# Mutating a minibinder against a probable prefoldin subunit

The site on this target, probable prefoldin subunit 6 from Panagrolaimidae, poses a mixed chemical problem. A strand edge offers backbone hydrogen bonds amid greasy side chains, while neighbouring helices mingle leucines with charged and amide groups that are costly to bury unpaired. All structures and binding changes here are computed, not measured.

Target: MFANIDAVKKEYEEQLKIYQLAEKERDKLILQRQQLEAQLTENELVKTELQLLQPGTNVFKLIGPTLVKQDLEESKATVDKRLEYITEEIKRSEKSLVDVTNKVNSSKSKVENALKEVQQKLATPQKA

Starting binder: MKRYYVIKDGDYDPAGFDDPDSGLMLIIVDIDEDLNMTITVKPARNLSPEQKERIKRIVELLKDYFRELYEEERQ

This is the structural model for those sequences.
Amino acid sequence: MFANIDAVKKEYEEQLKIYQLAEKERDKLILQRQQLEAQLTENELVKTELQLLQPGTNVFKLIGPTLVKQDLEESKATVDKRLEYITEEIKRSEKSLVDVTNKVNSSKSKVENALKEVQQKLATPQKA
Amino acid sequence: MKRYYVIKDGDYDPAGFDDPDSGLMLIIVDIDEDLNMTITVKPARNLSPEQKERIKRIVELLKDYFRELYEEERQ
Repeated sequence: MFANIDAVKKEYEEQLKIYQLAEKERDKLILQRQQLEAQLTENELVKTELQLLQPGTNVFKLIGPTLVKQDLEESKATVDKRLEYITEEIKRSEKSLVDVTNKVNSSKSKVENALKEVQQKLATPQKA
Repeated sequence: MKRYYVIKDGDYDPAGFDDPDSGLMLIIVDIDEDLNMTITVKPARNLSPEQKERIKRIVELLKDYFRELYEEERQ
């Protein structure tokens, strides 16, 4: 099946746009995962500090401008809940990153094929 | 010498990662009998100038609050 040069160039441009959008999505997910991993490390350090405190130690929780008194076990539970949230977000990010990486690889192959067709069309004289 | 422990739990949202208050911190407030205060933040972070200014405001809030609490607790 032959297509004229304009049709082949349009296909290349469309596939390139799809590939570029997939790459941007992948880059965003990589940055988000890096941020989540840093927060996981920070929360794990806070948990370790709380585990060193004597039972019965009073802890406060700062929520915006408001301080609320919390017993130590409630504070540990708050940190554990945050760790669970971050861990689940990392897991979701990893799933999304796999899916987007597959989309990037698939669209990259389509761009390469479309580019080859443009190059072939430019190099081959049309027969009347 | 009295020591208070503060958990700062910001809301974390990957889409809002530019929020300087989004991370979890443990803030330790030490007060001596002369009302000299030392504030320690864990873990230490590399903060932008804007984040440092916001943390300064939180520190001032904590100093005011715990100075009053300490004075009330010792009568």

The 75-residue binder lays its first strand along target Phe60 to Leu62, with a helix covering that region and a loop facing the target helices. Each variant is compared with the parent, the best design so far. Mutations always refer to the binder.

## 1. p.Lys8Leu/p.Ala15Leu/p.Lys42Glu/p.Pro43Asn

Binder Lys8 touches target Leu62, Lys42 forms a salt bridge with target Glu49, Pro43 meets target Glu42, and Ala15 has no steady partner. The prediction is reduced binding. Leu8 and Asn43 keep their contacts, but the bridge disappears, as does that from binder Asp9 to target Arg82. Charge reversal beside a glutamate plausibly contributes.

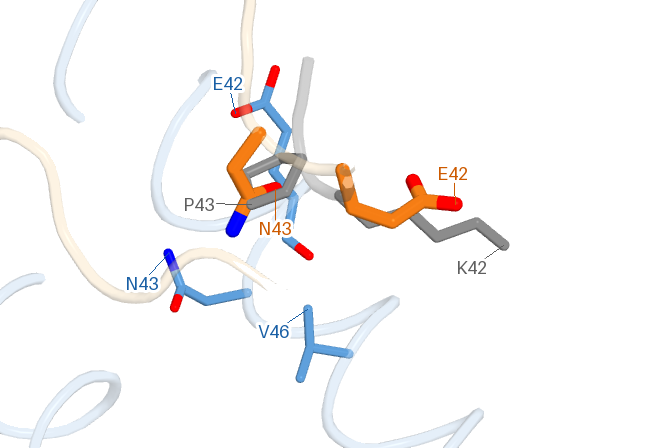
p.Pro43Asn/p.Lys42Glu near target Glu42, Asn43 and Val46, with old side chains gray, new ones orange and target residues blue. Here and below, any dashes link polar atoms that lie close in one sampled model; a bond that most other predictions lack is treated as absent in the text.

## 2. p.Tyr12Phe/p.Ser22Ala

Binder Tyr12 rests against target Arg82, to which Ser22 makes a backbone hydrogen bond. Predicted affinity stays about level, and the parent is kept. Both contacts vanish, suggesting that they contribute little in this design.

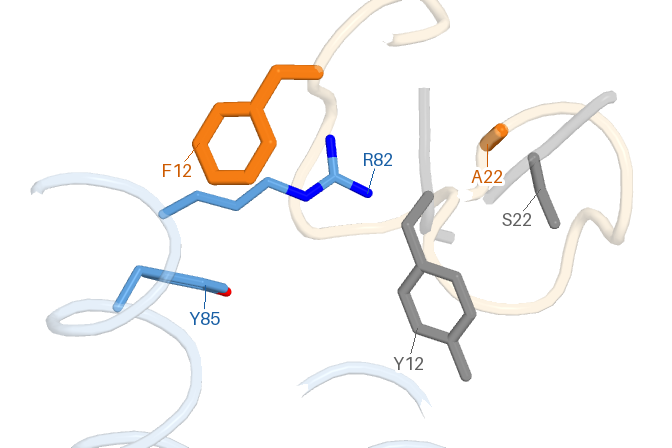
p.Tyr12Phe/p.Ser22Ala with target Arg82 and Tyr85.

## 3. p.Ile7Thr/p.Asp9Leu/p.Ile58Met/p.Phe66His

Binder Ile7 pairs with the target strand and touches its Leu50, while Asp9 bridges to target Arg82. Ile58 contacts target Leu62, and Phe66 covers target Phe60 and Leu67. The modelled variant engages about as strongly as the parent, which stays. The pose shifts and His66 loses contact, but strand pairing survives. A new hydrogen bond from Thr7 to the target Phe60 backbone may compensate.

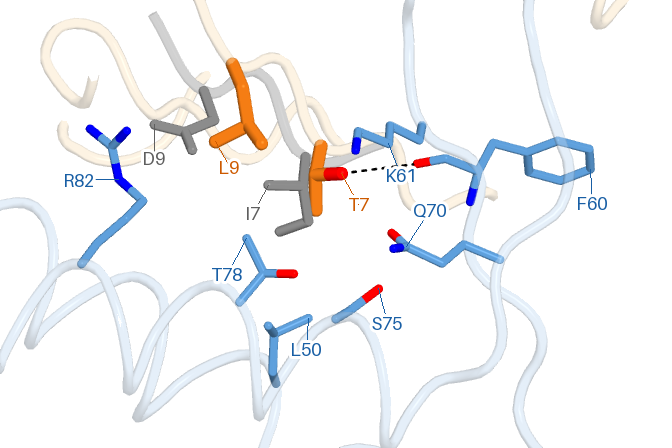
p.Ile7Thr/p.Asp9Leu near target Leu50, Phe60 and Arg82.

## 4. p.Phe17Pro/p.Leu24Ile

Binder Phe17 touches target Gln35, and Leu24 sits against target Asn43, Val46 and Val79. The pair is predicted to favor complex formation and becomes the parent. Pro17 has no steady contact, Ile24 exchanges target Val79 for Glu42, and binder Asp9 gains a salt bridge to target Lys61. That bridge or a stiffer loop could explain the gain.

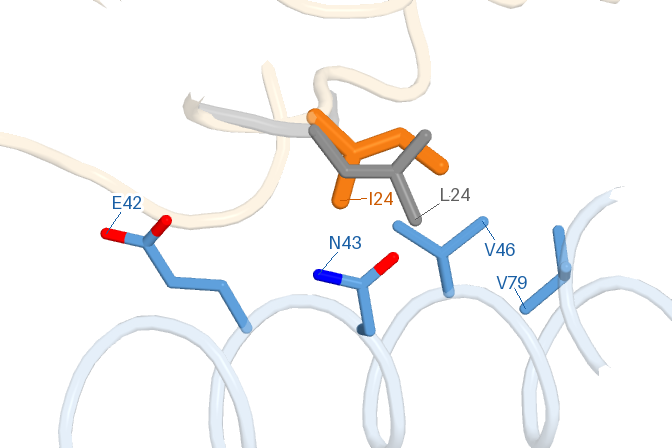
p.Leu24Ile with target Glu42, Asn43, Val46 and Val79.

## 5. p.Asp19Pro/p.Asp21Thr/p.Ser22Val/p.Ile24Ala

Neither binder aspartate has a steady partner, Ser22 bonds to target Arg82, and Ile24 touches target Glu42, Asn43 and Val46. The computed result is enhanced binding, and all four mutations are carried forward.

Thr21 nestles among target Leu36, Tyr85, Ile86 and Glu89, hydrogen-bonding to target Gln39 through both backbone and side chain. Pro19, Val22 and Ala24 make backbone hydrogen bonds to target Tyr85, Asn43 and Glu42, respectively, and binder Pro17 now reaches target Glu89. Shedding two negative charges and some bulk probably lets the loop settle against these acid-bearing helices, although no single mutation can be credited.

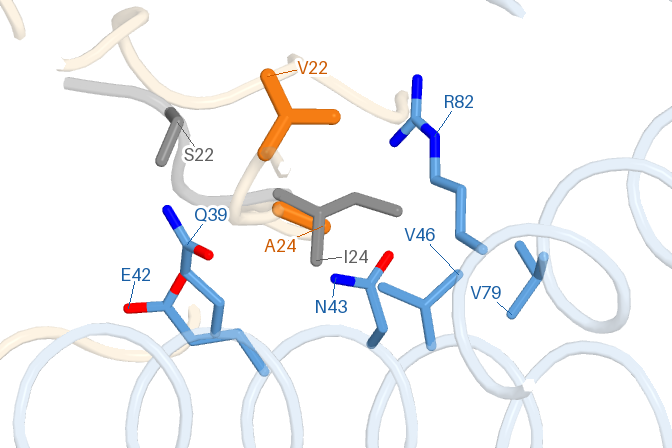
p.Ile24Ala/p.Ser22Val near target Glu42, Asn43 and Arg82.

## 6. p.Ile7Leu/p.Ala15Gly/p.Gly23Pro/p.Leu69Ala

Binder Ile7 contacts target Val46 and Leu50, Leu69 meets target Phe60, and Ala15 and Gly23 only graze the helices. Predicted affinity falls sharply. The pose shifts, Leu7 turns toward target Ser75 and Val79, Ala69 loses contact, and binder Pro19 leaves target Tyr85. Proline may deny the loop a conformation that glycine allows.

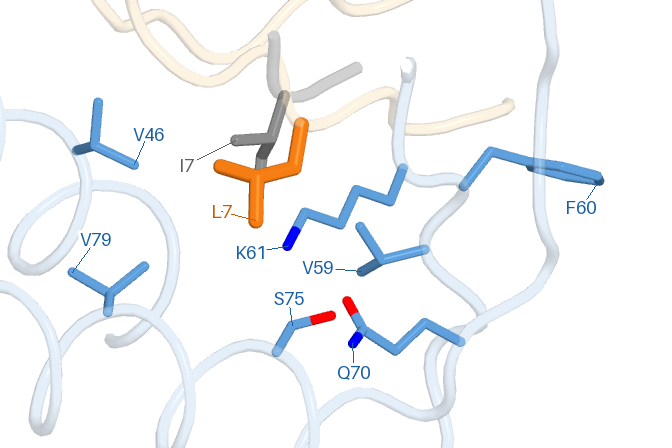
p.Ile7Leu with target Val46, Ser75 and Val79.

## 7. p.Pro17Ile/p.Tyr65Phe

Binder Pro17 lies against target Glu89, and Tyr65 against target Leu67. The modelled variant engages far less strongly than the parent. Phe65 adds target Phe60, but Ile17 detaches and binder Pro19 loses target Tyr85. Proline at 17 may help shape the loop.

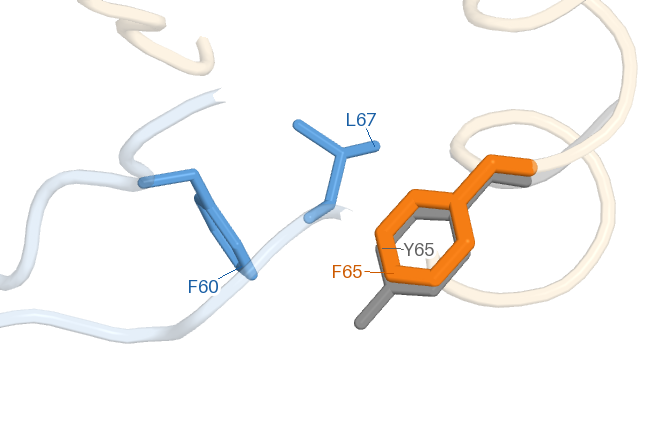
p.Tyr65Phe with target Phe60 and Leu67.

## 8. p.Val6His/p.Phe66Leu

Binder Val6 and Phe66 both touch target Leu67, and Phe66 also covers target Phe60. The combination is predicted to strongly disfavor complex formation. No reliable pose emerges, so contacts cannot explain the result, though polar histidine may suit this greasy patch poorly.

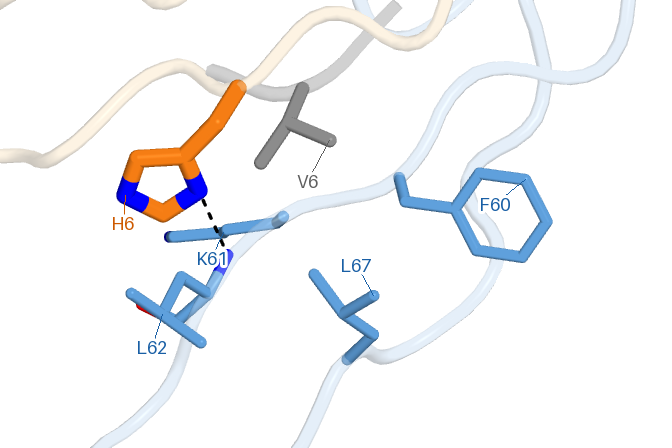
p.Val6His near target Phe60, Leu62 and Leu67.

## 9. p.Tyr5Asp/p.Lys8Pro/p.Pro17Asn/p.Tyr65Ile

Binder Tyr5 pairs with target Phe60 and rests on target Leu53 and Val59. Lys8, Pro17 and Tyr65 touch target Leu62, Glu89 and Leu67, respectively. The prediction is greatly reduced binding. The binder's placement is uncertain, but aspartate beside hydrophobic residues and proline within a strand are both plausible liabilities.

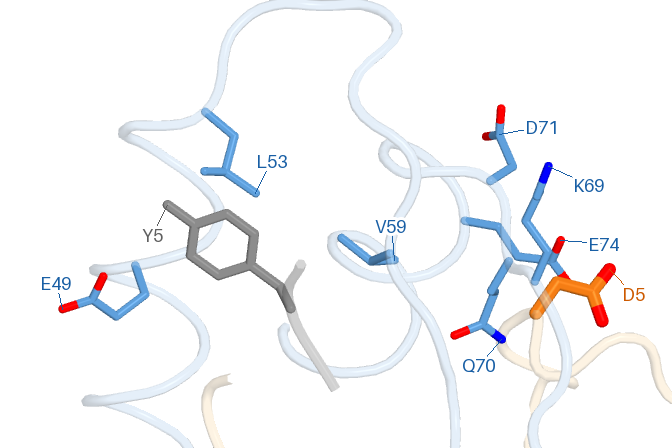
p.Tyr5Asp laid onto the parent's pose near target Leu53 and Val59.

## 10. p.Pro19Gln/p.Lys42Met

Binder Pro19 touches and hydrogen-bonds to target Tyr85, while Lys42 contacts target Leu45 and bridges to Glu49. Predicted affinity falls. Gln19 moves to target Gln32, Met42 disengages, and binder Thr21 loses its backbone bond to target Gln39. Both loop rigidity and the positive charge may matter.

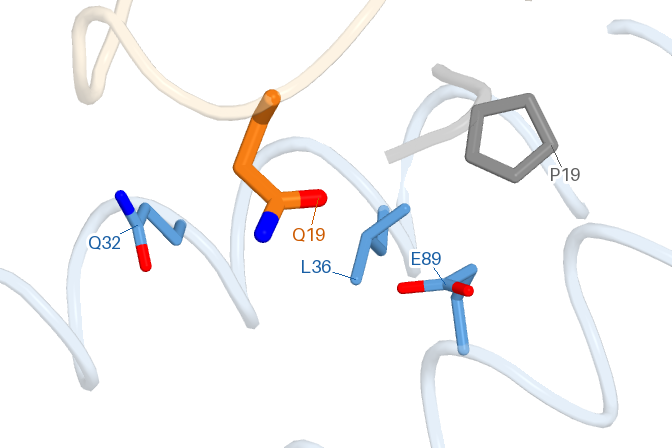
p.Pro19Gln with target Gln32, Leu36 and Glu89.

## 11. p.Tyr5Phe/p.Lys42Ile

Binder Tyr5 covers target Leu53 and Val59, and Lys42 pairs with target Glu49. In the model, this variant engages much more weakly than the parent. Phe5 preserves the tyrosine's contacts, whereas Ile42 touches the glutamate without balancing its charge. The missing bridge is the likelier cause, though loop contacts also weaken.

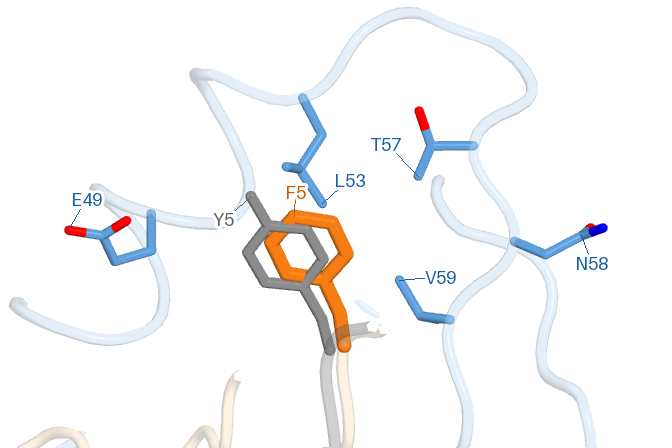
p.Tyr5Phe with target Leu53, Thr57 and Val59.

## 12. p.Tyr4Leu/p.Tyr5Trp/p.Asp13Glu/p.Ile58Phe

Binder Tyr4 and Asp13 skim target Phe60 and Gln35, Tyr5 lies on target Leu53 and Val59, and Ile58 meets target Leu62. These mutations are expected to strongly disfavor complex formation. Without a dependable pose, crowding by the two larger rings remains a conjecture.

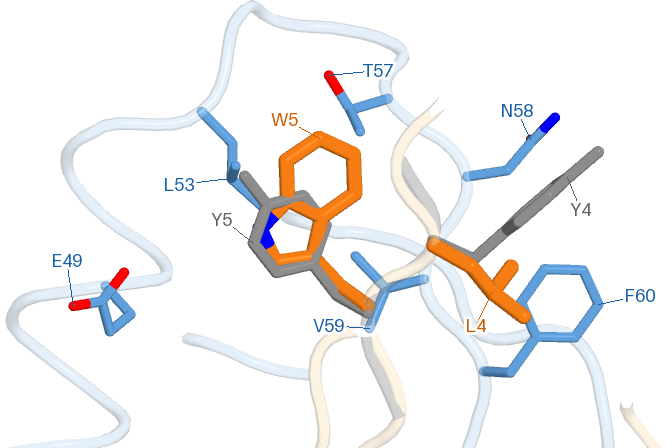
p.Tyr5Trp/p.Tyr4Leu near target Leu53, Val59 and Phe60.

## 13. p.Lys8Gln/p.Phe66Ile

Binder Lys8 touches target Leu62, and Phe66 spans target Phe60 and Leu67. The computed result is a large loss of binding. Gln8 keeps its contact, but Ile66 only brushes target Leu67. Lost ring packing may contribute, although histidine, also a flat ring, was tolerated without steady contact in variant 3.

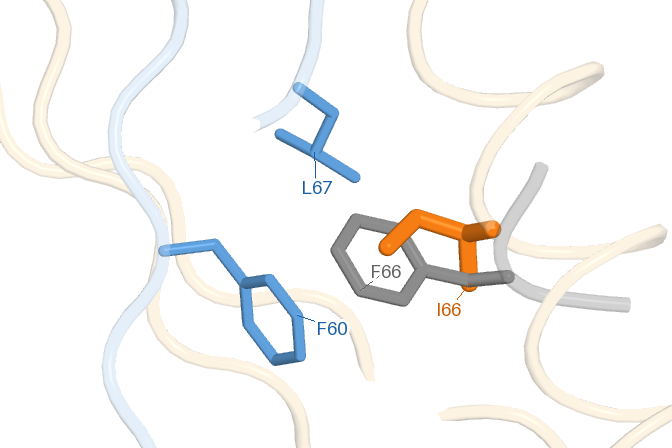
p.Phe66Ile with target Phe60 and Leu67.

## 14. p.Ala15Ser/p.Thr21Ile

Binder Ala15 grazes target Gln32, while Thr21 sits between the helices, bonded to target Gln39. Predicted affinity drops. Ser15 has no steady partner. Ile21 retains the packing and backbone bond but lacks the side-chain hydrogen bond, suggesting that the threonine hydroxyl is useful.

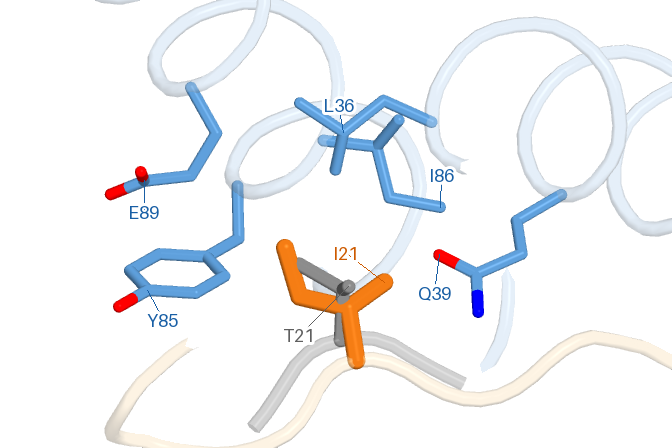
p.Thr21Ile among target Leu36, Gln39, Tyr85, Ile86 and Glu89.

## 15. p.Leu26Ala/p.Phe66Leu

Binder Leu26 leans on target Glu49, and Phe66 on target Phe60 and Leu67. The variant is predicted to engage far less strongly than the parent. Ala26 scarcely reaches the target, and Leu66 retains only target Leu67. Thinner packing at both positions is a likely reason.

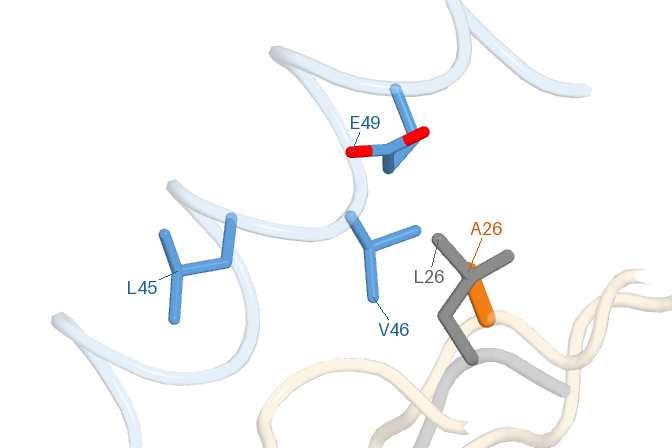
p.Leu26Ala with target Leu45, Val46 and Glu49.

## 16. p.Lys8Glu/p.Thr21Phe/p.Ala24Ile/p.Leu26Ala

Binder Lys8 and Leu26 touch target Leu62 and Glu49, while Thr21 and Ala24 hydrogen-bond to target Gln39 and Glu42. The set is predicted to heavily disfavor complex formation. Glu8 stays in contact, but Phe21 and Ala26 hardly touch the target, and Ile24 trades its backbone bond for packing. Added bulk probably displaces the loop.

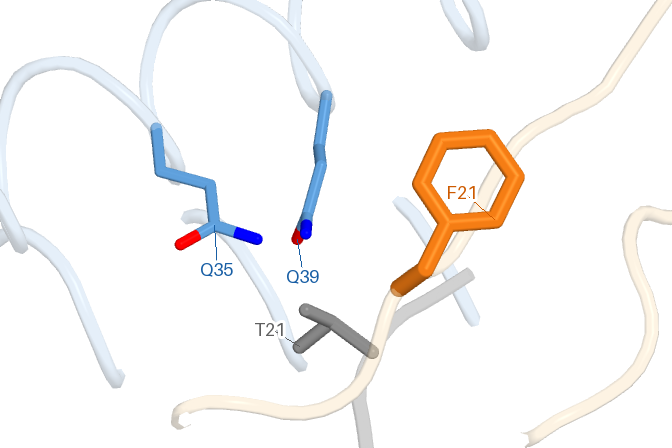
p.Thr21Phe with target Gln35 and Gln39.

## 17. p.Asp13His/p.Leu62Glu

Binder Asp13 brushes target Gln35, and binder Leu62 sits against target Leu67. The prediction is sharply reduced binding. No trustworthy pose results, but burying a carboxylate against leucine would likely be costly.

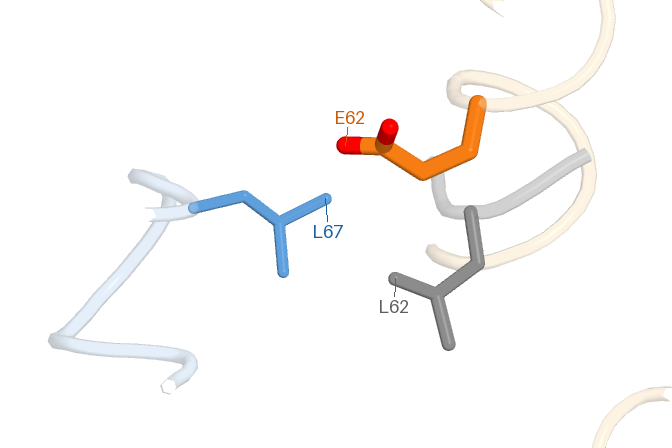
p.Leu62Glu laid onto the parent's pose beside target Leu67.

## 18. p.Lys8Phe/p.Asp13Glu/p.Val22Ala/p.Pro43His

Binder Lys8 touches target Leu62, Asp13 skims target Gln35, Val22 engages target Asn43 and Arg82, and Pro43 meets target Glu42. Predicted affinity falls steeply. Phe8 holds its contact, Glu13 has none, Ala22 loses both partners, and His43 moves to target Leu45 and Val46. Binder Pro17 and Pro19 also lose contacts, suggesting an unseated loop.

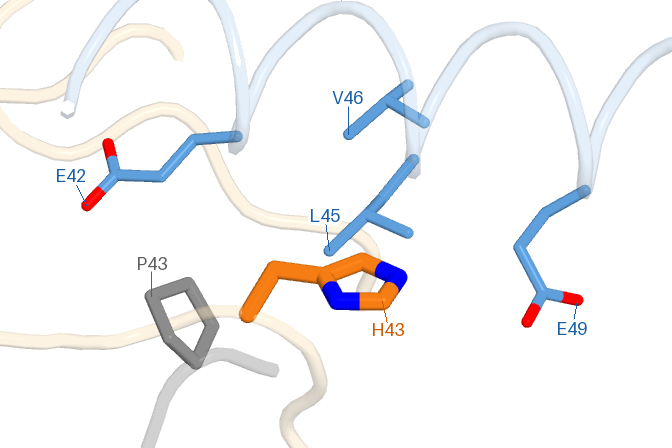
p.Pro43His with target Glu42, Leu45 and Val46.

## The resulting design

Variant 5 is the best overall, with a confidently modelled interface and predicted binding far stronger than the starting design's. Relative to the start, it carries p.Phe17Pro/p.Asp19Pro/p.Asp21Thr/p.Ser22Val/p.Leu24Ala.

Final binder: MKRYYVIKDGDYDPAGPDPPTVGAMLIIVDIDEDLNMTITVKPARNLSPEQKERIKRIVELLKDYFRELYEEERQ

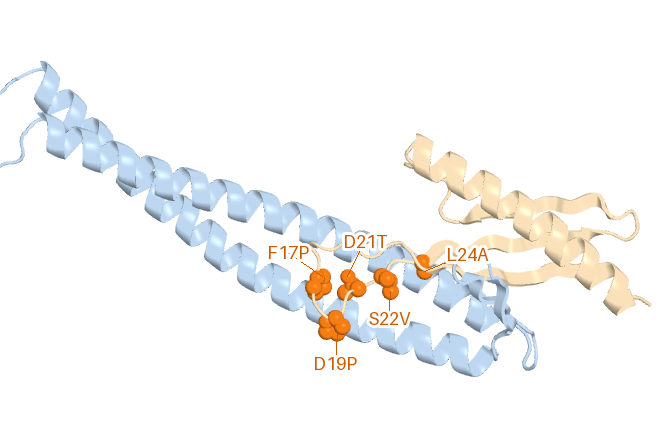
The final complex, with the target pale blue, the binder pale orange and changed side chains as orange spheres.

## What this target wants

The predictions favor binder residues 5 to 7 pairing with the target strand, while hydrophobic side chains at binder positions 6, 58, 62, 65, 66 and 69 cover target Phe60, Leu62 and Leu67. Against the helices, they favor a compact loop with prolines at 17 and 19, threonine at 21 for both packing and hydrogen bonding, valine at 22 and alanine at 24. Beside target Glu49, they favor binder Lys42 for charge pairing and Leu26 for packing.

Because mutations always come in groups, these individual roles remain inferences. The predictions argue against charges on the greasy patch, proline in the pairing strand, bulky residues at 21, aliphatic replacements for Phe66 and removal of the positive charge at 42.